# Substitutions in a minibinder against DNA phosphorothioation-associated protein 4

The target, DNA phosphorothioation-associated protein 4 from Bacillaceae (possibly one domain of it): MYNRRIRRPKDQEELYLRLTNKKEFGIFDTYKDIFMLSLVIGFLESERISFNESAEPIPWQVFKERTDEPLINLIAVLDTGDLSFAMNGSEEQFHSKITIAEEYACAGIKKLQELIMQDEKNALQIVIDYIQEFESISDCEELNKNRLLKDLNL

The starting binder, 80 residues long: MSERELARELFRQAREVRREYERARRSAGRRERLLYLALSIAPYRGAAALFARARGKNPEAARILREAFEEVEREDREER

The predicted pose of the binder on its target:
Amino acid sequence: MYNRRIRRPKDQEELYLRLTNKKEFGIFDTYKDIFMLSLVIGFLESERISFNESAEPIPWQVFKERTDEPLINLIAVLDTGDLSFAMNGSEEQFHSKITIAEEYACAGIKKLQELIMQDEKNALQIVIDYIQEFESISDCEELNKNRLLKDLNL
Amino acid sequence: MSERELARELFRQAREVRREYERARRSAGRRERLLYLALSIAPYRGAAALFARARGKNPEAARILREAFEEVEREDREER
């Protein structure tokens, strides 16, 4: 069992606090939820940002074993092309996939903030519409088949 | 575990993550629905990117991944 806590950029600490503050604009229950959504957005935008200074980390134990962990593994496989990241591999691989997730999340929360700031009153719907644009592209069976076949050069 | 078995396991895990988030989304409040919607689409978009990368490096790996993806998708349709 490997021990690592999920780092967050120091300069994003206030954003995490604001996004969970239910008395103001907070629309998330936990930091982990913000991290996971940001991770996906960063991946969809194909942007990773490295950082050195970190805020209070998120405990690994709050990540859901049946969903969050496999999704982090999947993102690491997609980023590296290395199928072994789908498994509980070496300690080095574990730290590598966490770093990949941290960097995607670092980039993705910036996009999330941009979307929310367009209209805070309707922020939730704006983010939903943004994500659904990706889902609409992904769920088009004919388009997805053509893209997949084109990628395989068949 | 062979590359073929790893690929099948990867896509089965992606399918299960998608199903879990879709199931949770239907019973969730609007905020949680957003989170689960976003988390459900990444596995599918990732398959296309993985195949593209493998094709550029190794055509046999790309074939293995394509066949594994198609098998898991067929299983998914048959279970619905």

The site is mostly helical and largely hydrophobic, with charged residues among the nonpolar ones. Binder helix 1 lies along target residues from Arg66 to Met87, while helix 2 reaches target Asp33, Val40 and the stretch from Leu124 to Glu135. All structures and binding outcomes here are computed predictions, not assay results.

Each step modifies the template, the best design so far, and is compared with it. Residues belong to the binder unless marked as the target's.

## Step 1: Leu35→Trp and Ala48→Arg

These helix 2 substitutions make no appreciable predicted difference, so the template stays. The pose shifts, but Trp35 rests against target Asp33 as leucine does, and neither residue at 48 has a lasting target contact. The added bulk finds no new partner.

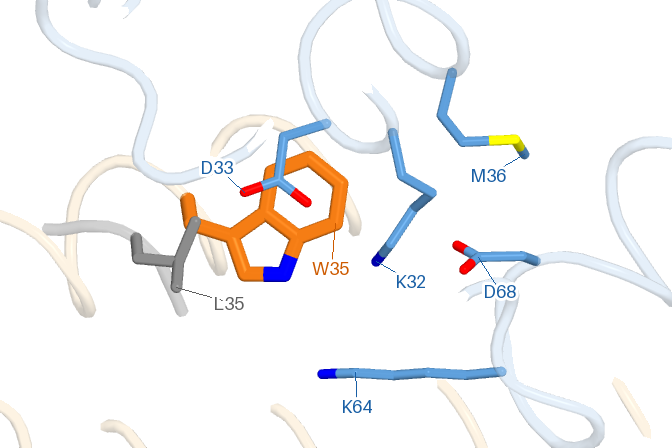
Leu35→Trp near target Lys32, Asp33 and Asp68, with the old binder overlaid on the new pose (old side chain gray, new orange, target blue). Here and below, any dashes link polar atoms that lie close in one sampled model; the discussion ignores those that don't recur across predictions.

## Step 2: Leu35→Tyr and Arg55→Leu

The calculation disfavors this helix 2 pair. Tyr35 keeps the contact with target Asp33 and adds hydrogen bonds to target Lys32 and Asp68, but Leu55 loses arginine's contact with target Asn153, and the pose moves. Either substitution could be responsible; new hydrogen bonds do not guarantee a better design.

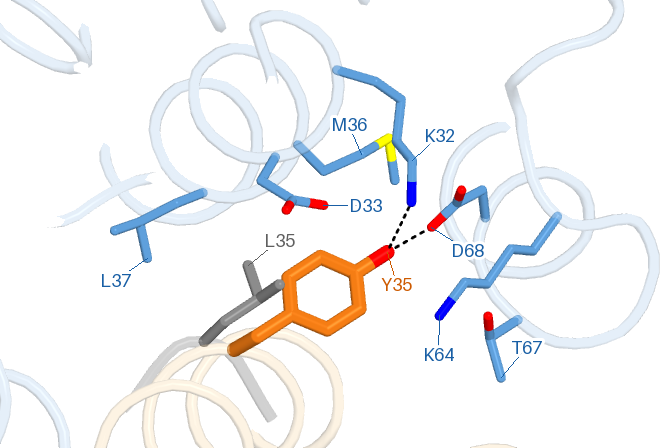
Leu35→Tyr with target Lys32, Asp33 and Asp68.

## Step 3: Leu37→Met

This helix 2 substitution is computed to be roughly neutral and is not kept. Leucine lies against target Ile131, Gln132 and Glu135, whereas methionine turns to target Ile128. One hydrophobic contact may compensate for the other.

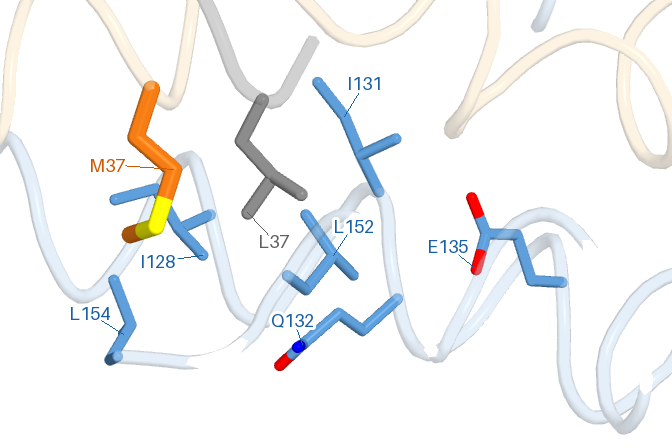
Leu37→Met with target Ile128, Ile131, Gln132 and Glu135.

## Step 4: Arg30→Phe

Phenylalanine at this helix 2 position is predicted to destabilize the complex. Arginine both leans on target Leu124 and hydrogen-bonds to target Gln125. The ring preserves only the nonpolar contact, and the pose shifts, suggesting that arginine's polar tip helps to position the helix.

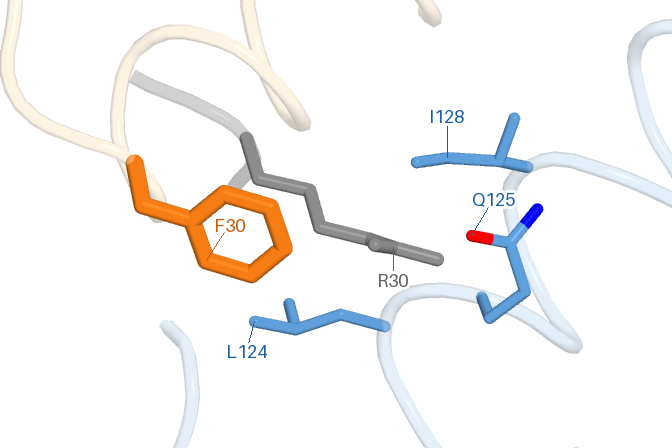
Arg30→Phe with target Leu124, Gln125 and Ile128.

## Step 5: Leu39→Trp

The variant is about level with the template by the score and is set aside. From helix 2, leucine meets target Met36, Val40 and Leu71, while tryptophan merely grazes target Asp33. The binder repositions, and new contacts, including a salt bridge from Arg45 to target Glu135, may offset the loss.

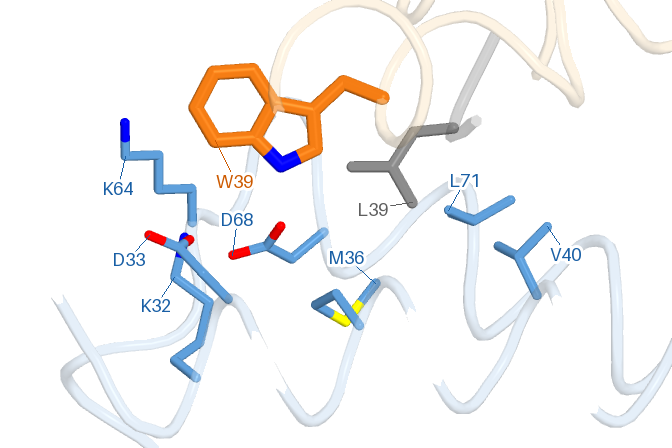
Leu39→Trp with target Asp33, Met36, Val40 and Leu71.

## Step 6: Arg45→Val and Arg66→Tyr

The result is a large predicted loss. In the template, Arg45 on helix 2 only brushes target Leu44, Ile137 and Arg147, and Arg66 on helix 3 has no consistent partner. The variant cannot be placed reliably on the target, so contacts cannot explain the loss.

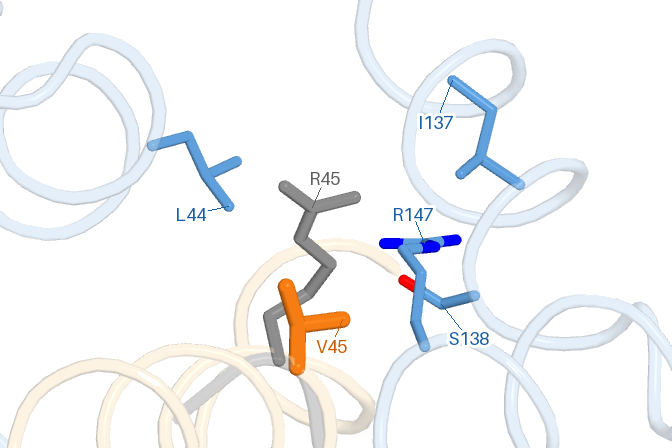
Arg45→Val overlaid on the earlier design's pose, near target Leu44, Ile137 and Arg147.

## Step 7: Arg45→Trp and Arg66→Ile

This pair is computed to be unfavorable, and the binding mode is again uncertain. Both variants swap the same lightly engaged arginines for uncharged residues. Their charge or solvent-facing polarity may matter, although neither position is tested alone.

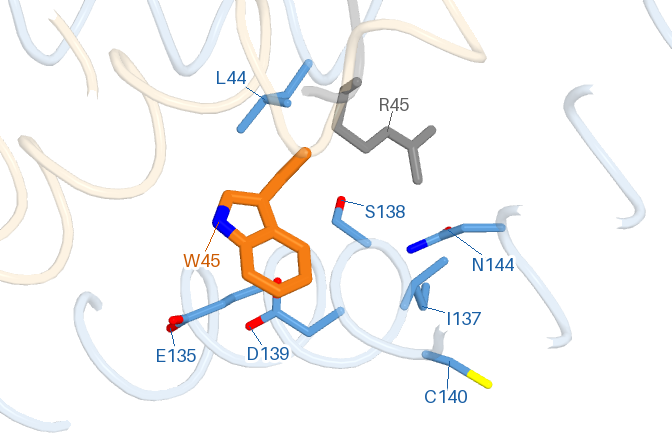
Arg45→Trp overlaid on the earlier design's pose, near target Leu44, Glu135 and Ile137.

## Step 8: Pro43→Ala and Asn58→Arg

Together these are predicted to stabilize the complex, and the variant becomes the template. Pro43 sits against target Leu71 and Leu74, which alanine scarcely reaches; loop position 58 has no stable contact before or after. The pose adjusts, bringing Gln13 against target Pro70 and into a hydrogen bond with target Asn73. Restoring a backbone NH may regularize helix 2, but the credit belongs to the pair.

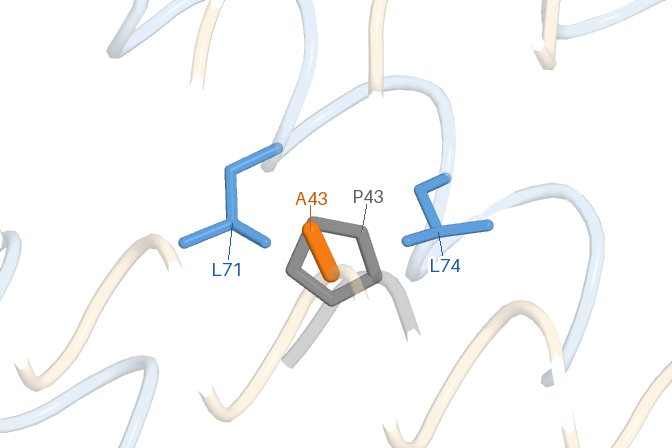
Pro43→Ala with target Leu71 and Leu74.

## Step 9: Arg31→Gly and Ala54→Leu

This helix 2 variant is inferior by the score. Arg31 lies near the like-charged target Lys22, but also contacts target Ile27 and forms a salt bridge with target Asp29. Glycine gives up nearly all of this, and Arg30 loses its hydrogen bond to target Gln125. Position 54 stays unengaged. Glycine's poor helix propensity may add to the cost.

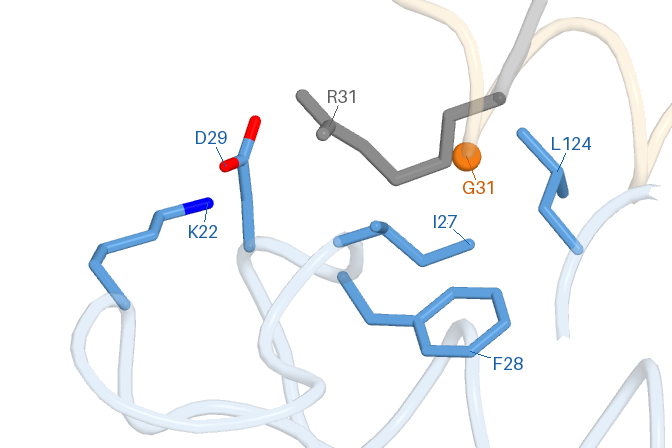
Arg31→Gly with target Lys22, Ile27 and Asp29.

## Step 10: Phe69→Trp

This helix 3 substitution gives a predicted gain and joins the template. Phenylalanine hardly reaches target Leu143, whereas tryptophan settles against it. The larger ring plausibly closes a hydrophobic gap, even though binder Arg66 loses touch with target Leu152.

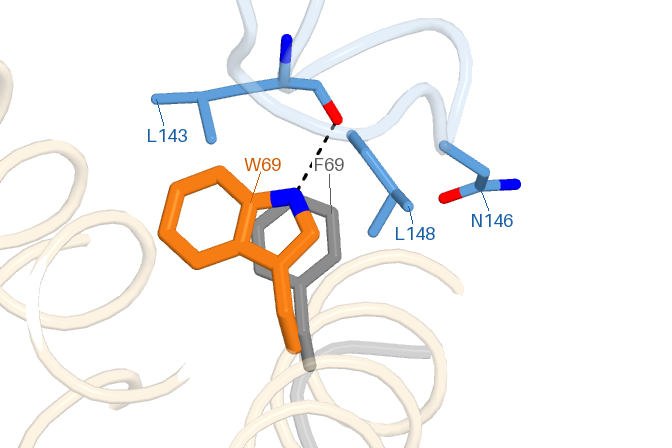
Phe69→Trp with target Leu143, Asn146 and Leu148.

## Step 11: Leu6→Ile and Ala47→Pro

The calculation strongly disfavors the combination. On helix 1, Ile6 retains target Leu83 and Met87 but loses target Ser84. Pro47 drops alanine's faint contact with target Leu74 and probably distorts helix 2. The pose shifts, breaking the hydrogen bond from Gln13 to target Asn73.

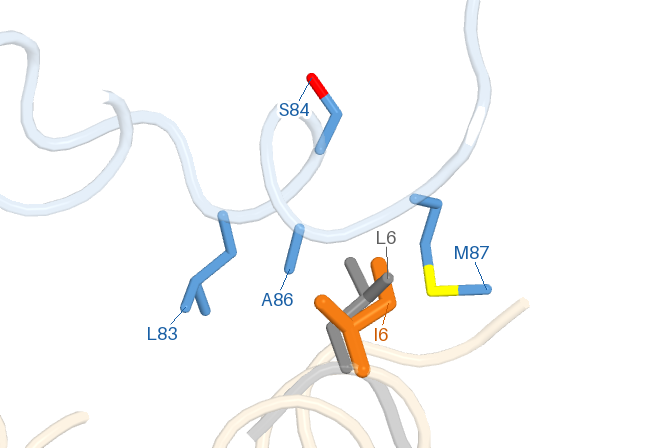
Leu6→Ile with target Leu83, Ser84 and Met87.

## Step 12: Leu6→Ile and Arg30→Gly

These are predicted to destabilize the complex substantially. Ile6 now holds only target Leu83, and Gly30 loses the bond to target Gln125 and most contact with target Leu124. The binder moves, and Leu10, Gln13 and Val17 also lose contacts. Isoleucine's branching near the backbone may suit helix 1 poorly, but it is never tested alone.

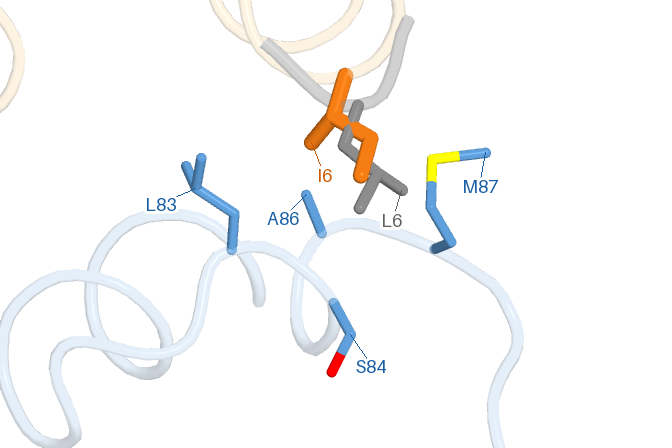
Leu6→Ile with target Leu83, Ser84, Ala86 and Met87.

## Step 13: Leu10→Trp and Glu73→Phe

The variant is far inferior by the score. Trp10 on helix 1 keeps leucine's partners, target Leu74, Val77 and Ala86, and adds target Leu78. However, Val17 parts from target Pro70, and Arg45 loses a hydrogen bond to the backbone of target Phe134. The bulky ring may crowd the interface. Alternatively, Phe73 on helix 3 may be costly, since it removes a charge without finding a target partner.

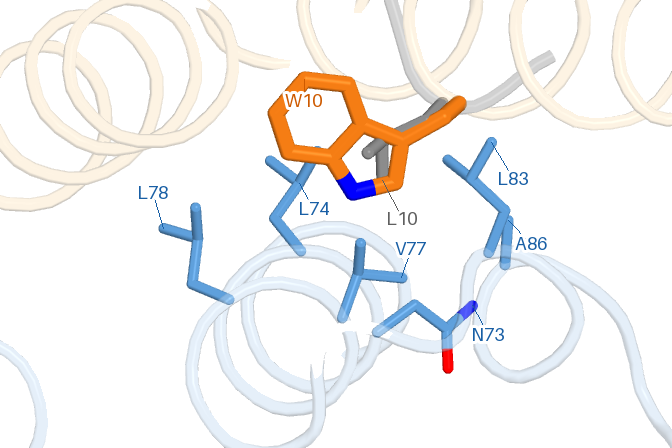
Leu10→Trp with target Leu74, Val77, Leu78 and Ala86.

## Step 14: Ile41→Val and Arg53→Gln

The calculation favors this helix 2 pair, and both substitutions enter the template. Val41 keeps isoleucine's contacts with target Ile131, Phe134 and Glu135. Gln53 preserves the hydrogen bond to the backbone of target Leu78 but no longer rests against that residue, which Ala49 now contacts. Shorter side chains may let the helix seat better, though their separate effects are unknown.

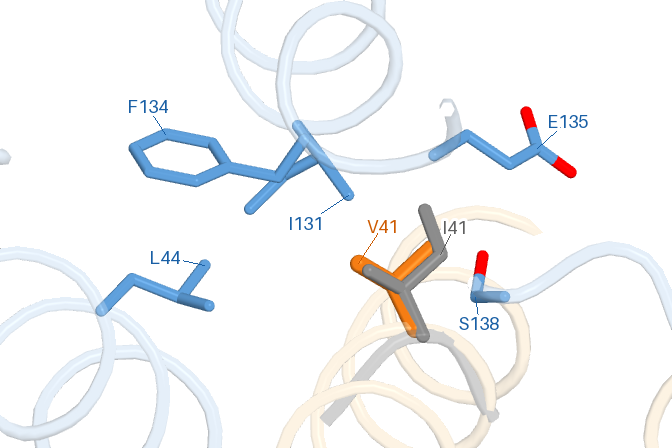
Ile41→Val with target Ile131, Phe134 and Glu135.

## Step 15: Arg30→Gly and Gln53→Arg

The outcome is a predicted loss. Arg53 regains its packing against target Leu78, but Gly30 again forfeits the hydrogen bond to target Gln125, and Leu35 separates from target Met36 and Leu37. Since position 30 also changes, this is no clean test of glutamine against arginine at 53.

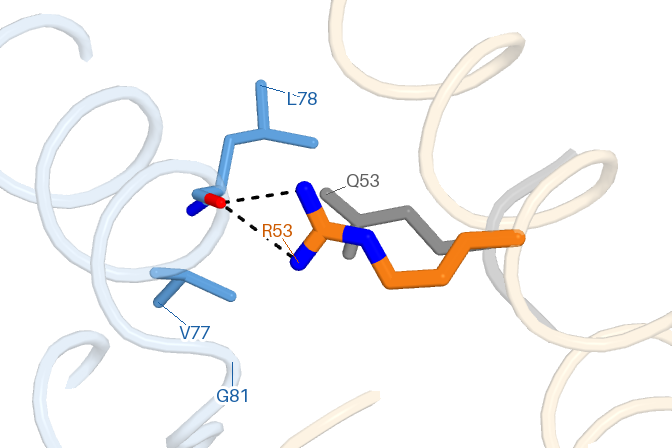
Gln53→Arg with target Val77, Leu78 and Gly81.

## Step 16: Arg30→Gly and Leu50→Ser

This pair is computed to be highly unfavorable. Besides the lost contacts at position 30, the small, polar Ser50 on helix 2 only skims target Leu78, which leucine covers. Leu10 and Val17 lose contacts too, suggesting that weakening both ends of helix 2 loosens helix 1 as well.

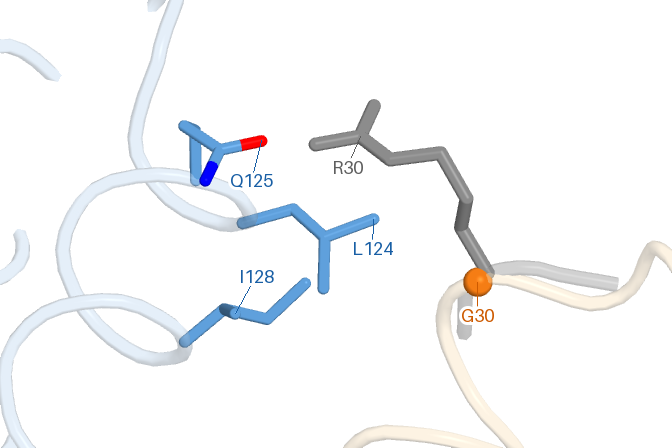
Arg30→Gly with target Leu124, Gln125 and Ile128.

## The resulting design

The best design is the template from step 14: MSERELARELFRQAREVRREYERARRSAGRRERLLYLALSVAAYRGAAALFAQARGKRPEAARILREAWEEVEREDREER

It carries Ile41→Val, Pro43→Ala, Arg53→Gln, Asn58→Arg and Phe69→Trp. It is far superior to the start by the score, and its interface is predicted with confidence.

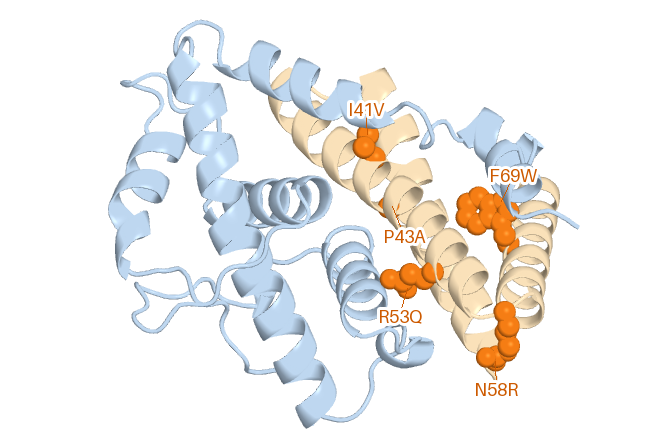
The final complex, with the target pale blue, the binder pale orange and side chains that differ from the start as orange spheres.

## What this target wants from a binder

The predictions favor an aliphatic contact surface across two helices. On helix 1, Leu6, Leu10 and Val17 cover target Leu83, Leu74 and Pro70, respectively. On helix 2, Leu34, Leu37, Ala38 and Val41 meet the target helix bearing Ile128 and Ile131, while Leu50 covers target Leu78. Tryptophan is preferred to phenylalanine at 69, although its contact with target Leu143 is not evident in the final model.

Polar side chains complete the modelled interface: Gln13 bonds to target Asn73, Glu16 and Glu20 pair with target Arg66, and Arg45 and Gln53 bond to the target backbone. Arg30 supplies both packing and a hydrogen bond to target Gln125, and every variant replacing it is disfavored.

The calculations argue against proline or glycine within helix 2, and against replacing binder Arg45 and Arg66 with hydrophobic residues, though this evidence comes from paired substitutions. Variants with aromatic residues at 10, 30, 35 or 39 bring no predicted gain, so extra bulk appears useful only where there is a gap to fill.